Mutations in a minibinder against a Knr4/Smi1-like domain-containing protein

The binder covers a surface of the Knr4/Smi1-like domain-containing protein where a partly acidic helix, short strands and loops present hydrophobic side chains among charged ones.

Target sequence: MWREQVSQISKIREKRNRKLNLPTNENELSRFRKSVLEKFGEDVLPQQYYEFLQTVNGIEFNGLKIYGIDQKFLDTKPINQVDSFFDSNETWDSIKDEDELVFFGDSDIAWYCYNVSKKSFVELDKPSGEHMETFCDFDTMLESAFSVALS

Starting binder, 75 residues: MTRREAKLEYRRANADERRRLVRAILQGIVAKGRENGKSAAEIAVLLRRAHRSFSAEMGYGPILQEVLDELARDS

A model of the two together, with the target as the first chain:
């Protein structure tokens, strides 16, 4: 589902001669996953996020950002400077409540994150932090985020 | 009404409250940065990153400047 939405965004960008970021390669992902293990003590990120990174290393469209891996993990500079996972999670560290949150993207009106203790993907209203929607997995959250950006 | 239009309508109805919440977020970044031993320069980077994520047309620039000024006075 979201792969079709990425294709739609790619076609829109081609009209303006702007290409999407390349997928991450295996070595880049390995370096990123090593840092995830160090930071969290375990591999807490969903496999579906790694599949997204293997499709496109982060995407920005109509104010929506879905984070790519940080530049220090990449072999070459990315085509587009999309907000990155660790830098963005550092930025939003102050807005977590009693539950631990892992951020995967944001827009001018929403944060898209995983609530570790509740084991659920959520949309939070930006800037209030109010819960807006729960998703069963990363793919479904991403489809919803792209649906808003493409509407 | 599209989902985007519905979300934008919600945003417009709460503009003053949203401005107060943005100020609180930026102040929270300062507080968390200090708790974690970050320098004023490091905290300023985080503040600008957060501000950039909010819509420019909502007029949050003066709020950012107020928080940056507060940060500088305490350094």
């Amino acid at each position: 589902m979201w792969r079709e939405q990425v294709s739609q965004i790619s076609k829109i960008r081609e009209k303006r001669n702007r290409k999407l970021n390349l997928p991450t390669n295996e070595n880049e992902l390995s370096r990123f996953r090593k840092s995830v293990l160090e930071k969290f003590g375990e591999d807490v990120l969903p496999q579906q996020y790694y599949e997204f990174l293997q499709t496109v290393n982060g995407i920005e469209f109509n104010g929506l950002k879905i984070y790519g891996i940080d530049q220090k993990f990449l072999d070459t500079k990315p085509i587009n400077q999309v907000d990155s996972f660790f830098d963005s999670n550092e930025t939003w560290d102050s807005i977590k409540d009693e539950d631990e949150l892992v951020f995967f993207g944001d827009s001018d009106i929403a944060w898209y994150c995983y609530n570790v203790s509740k084991k659920s993907f959520v949309e939070l209203d930006k800037p209030s932090g109010e819960h807006m929607e729960t998703f069963c997995d990363f793919d479904t959250m991403l489809e919803s985020a792209f649906s808003v950006a493409l509407s | 009404m599209t989902r985007r239009e519905a979300k934008l309508e919600y945003r417009r109805a709460n503009a003053d409250e949203r401005r107060r919440l943005v100020r609180a977020i930026l102040q929270g970044i300062v507080a968390k940065g200090r708790e974690n031993g970050k320098s004023a320069a490091e905290i300023a980077v985080l503040l600008r990153r957060a501000h950039r994520s909010f819509s420019a047309e909502m007029g949050y620039g003066p709020i950012l400047q107020e928080v940056l000024d507060e940060l500088a006075r305490d350094s």

All structures and binding outcomes here are computed, not measured. Each candidate alters the working design, the best so far, and its mutations carry forward only where stated. Mutated residues always belong to the binder.

What does F54T do, given that this loop phenylalanine rests against target K126?

Result: Predicted binding is reduced. Threonine still touches K126, but binder S53 trades a hydrogen bond to K126 for one to target K65. A small, polar side chain may support this loop less well.

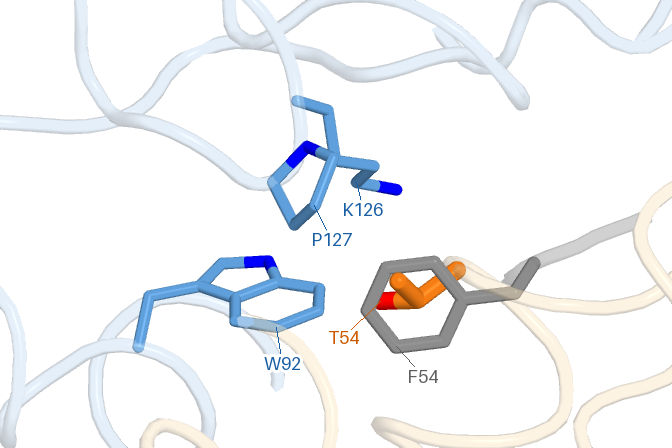
F54T with target W92, K126 and P127, showing the old side chain in gray, the new in orange and target residues in blue. These views use one predicted model apiece and draw its polar contacts as dashes; the text goes by what most predictions agree on, which may be fewer bonds.

R52, in the third helix, has no lasting target contact. How does R52H fare?

Result: Predicted binding is essentially unchanged. Histidine finds no regular partner either, which probably explains the indifference.

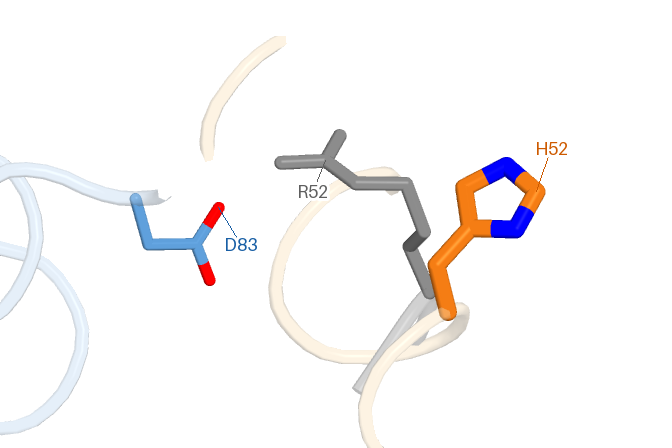
R52H with target D83.

K32, in the second helix, grazes target D93 and S94. What follows from K32A?

Result: The candidate is about level by the score. Alanine gives up those glancing contacts, which apparently contribute little.

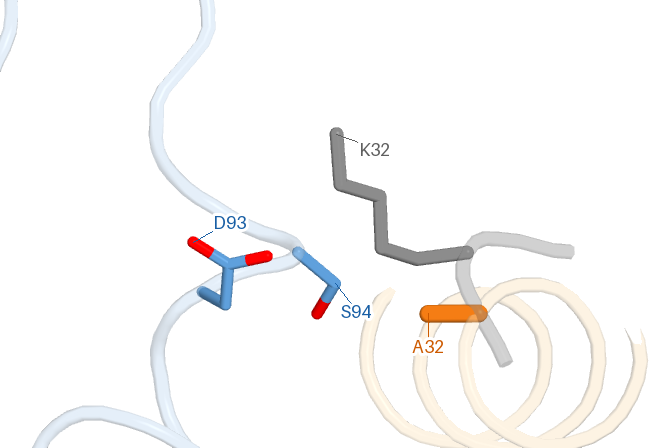
K32A with target D93 and S94.

What happens with S55P, at a loop serine that just reaches target D108?

Result: This candidate is predicted to bind more tightly and becomes the working design. Proline settles against D108, and its ring, which restricts backbone motion, may steady the loop.

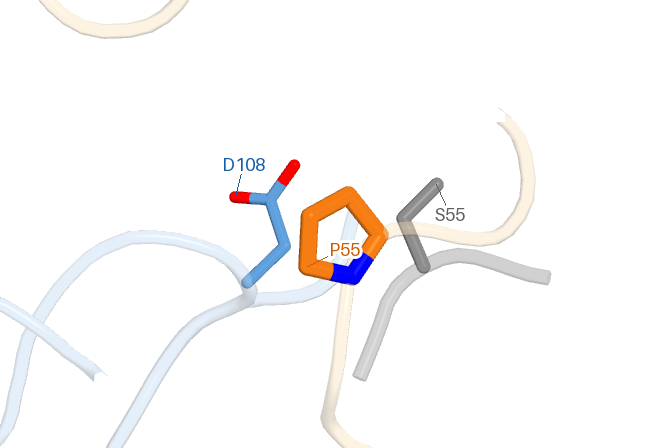
S55P with target D108.

I25, in the second helix, meets the hydrophobic patch of target I95, W111 and P127. What is the effect of I25L?

Result: Predicted binding is improved, and the mutation is kept. Leucine retains I95 and W111 and touches target W92 instead of P127, while binder N36 gains a hydrogen bond to target D93. Branching farther from the backbone may fit the patch better.

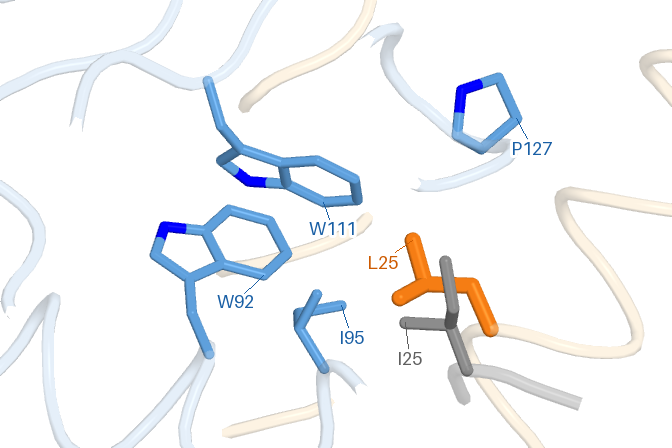
I25L with target W92, I95, W111 and P127.

With L25 against target W92, I95 and W111, and N36 of the same helix bonded to target D93, what do L25F and N36S do together?

Result: The pair is predicted to impair binding. Phenylalanine keeps leucine's partners and adds target P127, but serine loses the hydrogen bond, and binder L21 leaves target S128. Either the ring's bulk or the missing bond could be responsible.

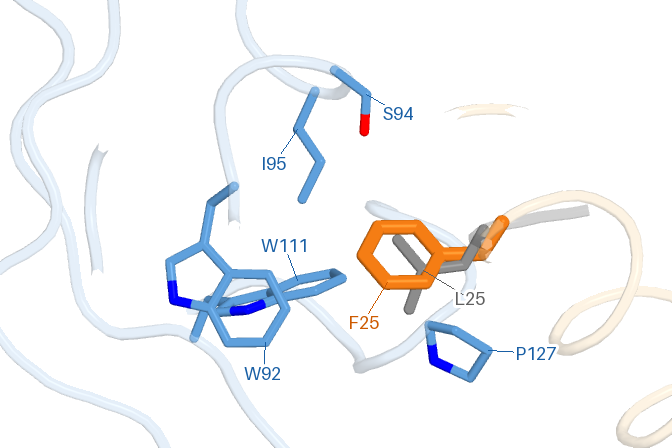
L25F with target W92, S94, I95, W111 and P127.

Y10, in the first helix, has no consistent target partner in the working design. Does Y10F matter?

Result: Predicted binding stays about the same. Phenylalanine also makes no lasting contact, so the tyrosine hydroxyl seems dispensable.

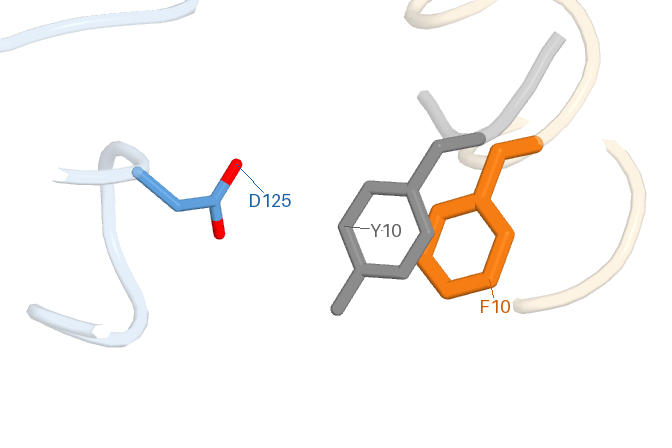
Y10F with target D125.

R49, in the third helix, forms a salt bridge with target D87, hydrogen-bonds to its backbone and touches target T91, while P55 lies against target D108. How do R49N and P55K fare?

Result: The score hardly moves. Asparagine only brushes T91, lysine maintains the D108 contact, and binder R52 gains a salt bridge to target D83. That bridge, or lysine's charge beside acidic D108, might offset the loss of D87.

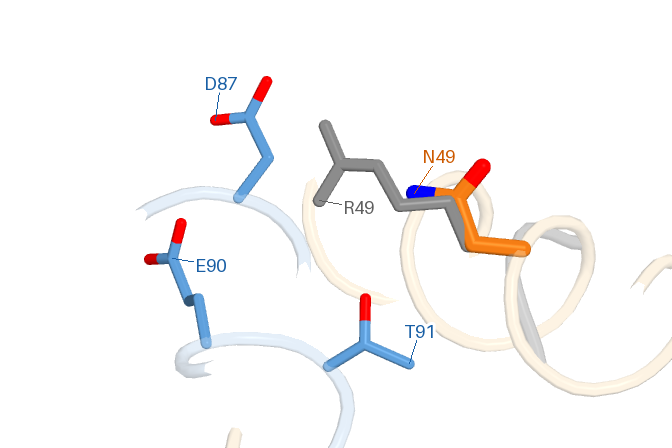
R49N with target D87, E90 and T91.

What if R49N, replacing that partner of target D87, comes with S53W, at a third-helix serine that touches target W92 and hydrogen-bonds to target K126?

Result: The candidate is predicted to bind far more weakly. Asparagine again loses D87, tryptophan contacts target K65 and D83 in place of serine's partners, and binder L25 loses W92. Since R49N is tolerated alongside P55K, the bulky tryptophan is the likelier cause, though it is not tested alone.

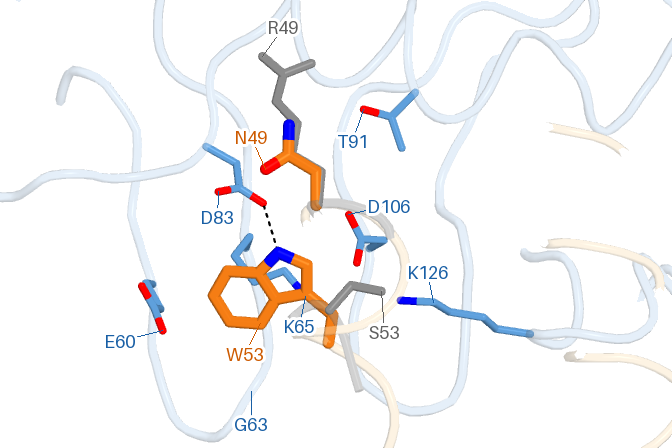
S53W and R49N with target residues including K65, D83, T91 and K126.

R3, in the first helix, forms salt bridges with target E123 and E133, and K32 now leans on target D93 and S94. What comes of R3K with K32R?

Result: Predicted binding is roughly unchanged. Lysine loses both bridges. Arginine gains a salt bridge and a backbone hydrogen bond with D93 but approaches the target's positive K96. Gains and losses may cancel.

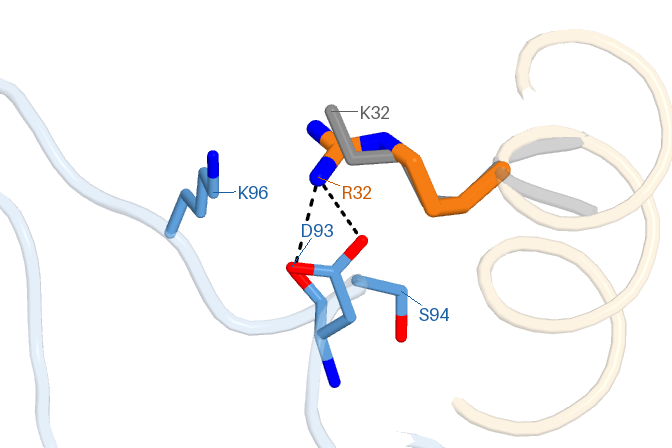
K32R with target D93, S94 and K96.

R11, in the first helix, lies against target I109. What does the charge reversal R11E do?

Result: The candidate is comparable by the score. Glutamate skims target K126 and P127, while binder R4 meets target D108 and I109 and binder K7 hydrogen-bonds to the I109 backbone. These neighbours may compensate.

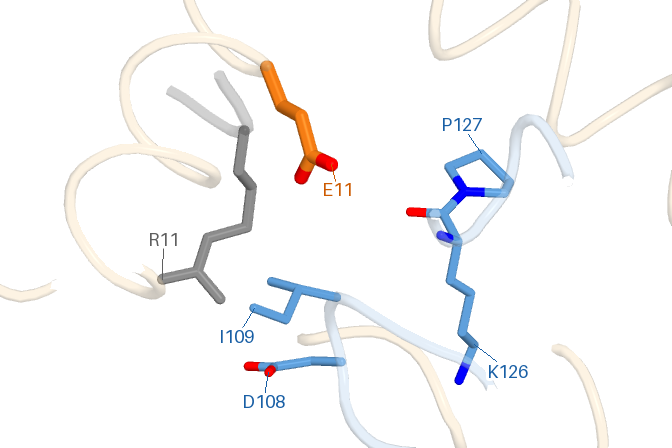
R11E with target D108, I109, K126 and P127.

How does S53D fare, putting a negative charge where serine contacts target W92 and K126?

Result: It is predicted to diminish binding. Aspartate forms salt bridges with target K65 and K126 but sits near the target's negative D106 and loses W92, while binder P55 leaves target D108. Repulsion and disturbed packing probably outweigh the bridges.

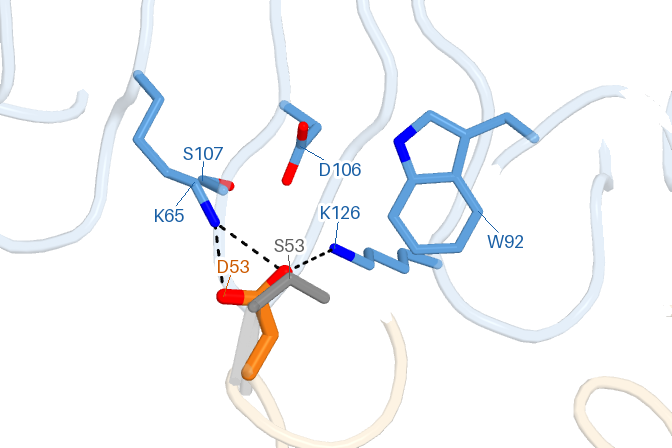
S53D with target K65, W92, D106, S107 and K126.

Loop residue K38 forms a salt bridge with target E90, and A50, in the third helix, sits against target W92. What do K38L and A50S bring?

Result: Predicted binding is sharply reduced. Leucine cannot form the bridge, and although serine still touches W92, binder L25 and S53 both lose it. The lost charge pair, a hydroxyl in a hydrophobic spot, or both could account for the drop.

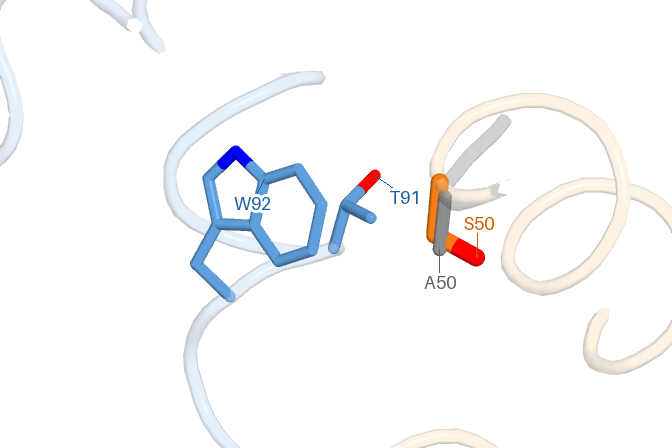
A50S with target T91 and W92.

What happens when K32M removes the charge from the side chain resting on target D93 and S94?

Result: Predicted binding holds steady. Methionine keeps both contacts, again suggesting that charge here is optional.

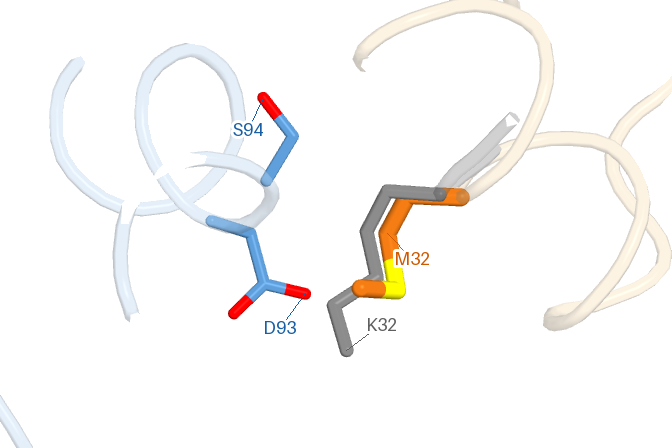
K32M with target D93 and S94.

R11 touches target I109, while R18, in the second helix, forms a salt bridge with target D125 and hydrogen-bonds to the backbone of target K126. How do R11M and R18M fare together?

Result: They are predicted to boost binding, and both enter the working design. M18 rests on target P127, which M11 only grazes. Binder K7 takes over the D125 bridge and binder R4 reaches target D108 and I109, although binder L25 loses target W92 and binder F54 loses P127. Nonpolar contact with the proline may help, but neither mutation can be credited alone.

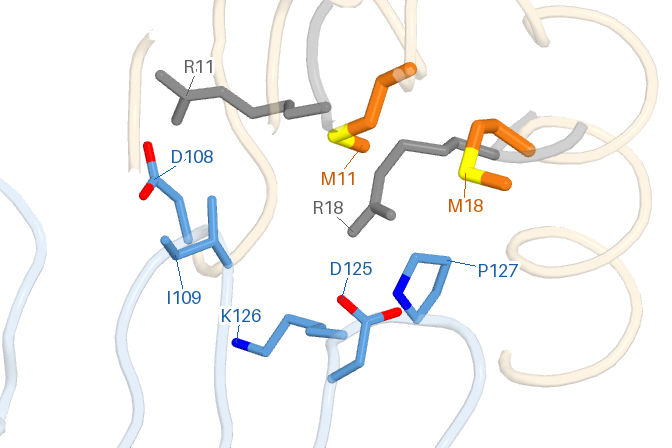
R11M and R18M with target D108, I109, D125, K126 and P127.

With M18 against target P127 and F54 against target K126, what is the effect of M18Q plus F54L?

Result: The candidate is about even by the score. Glutamine scarcely reaches P127, leucine keeps K126, and binder L25 regains target W92. Methionine therefore seems not to be essential at 18, and leucine may supply nonpolar bulk that threonine lacks at 54.

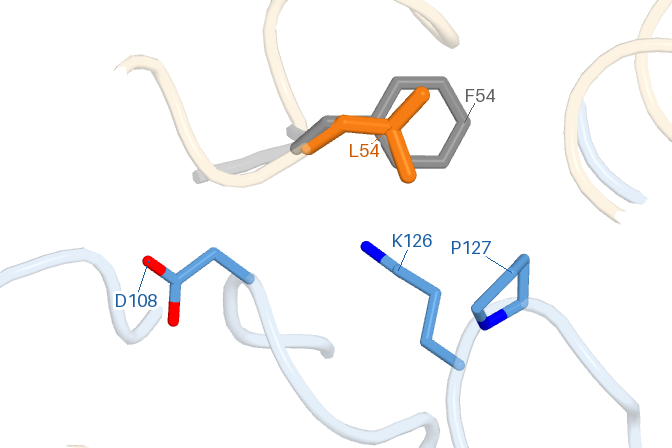
F54L with target D108, K126 and P127.

The best design overall carries R11M, R18M, I25L and S55P. It is predicted to bind far more tightly than the start, with a confidently modelled interface.

Final sequence: MTRREAKLEYMRANADEMRRLVRALLQGIVAKGRENGKSAAEIAVLLRRAHRSFPAEMGYGPILQEVLDELARDS

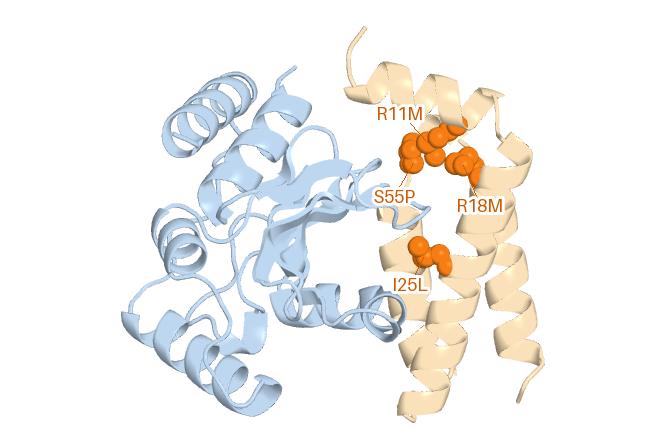
The final complex, with the target pale blue, the binder pale orange and side chains that differ from the start as orange spheres.

The predictions favor a binder that covers target W92, W111 and P127 with well-fitted, mostly nonpolar side chains: leucine at 25, alanine at 50, and L21, V22 and M18 around the proline, the last introduced together with M11. They favor a small, neutral hydrogen-bonding residue at 53 and a sizeable hydrophobic one at 54, both facing target K126, followed by proline at 55 against target D108. Around this core, positive binder residues R3, R4, K7, K38 and R49 pair with target E123, D108, D125, E90 and D87, respectively.

Binder positions 10, 32 and 52 tolerate the replacements tried. The predictions disfavor threonine at 54, aspartate at 53 and L25F with N36S. Most of all they disfavor R49N with S53W and K38L with A50S, each of which gives up both a salt bridge and contacts with target W92.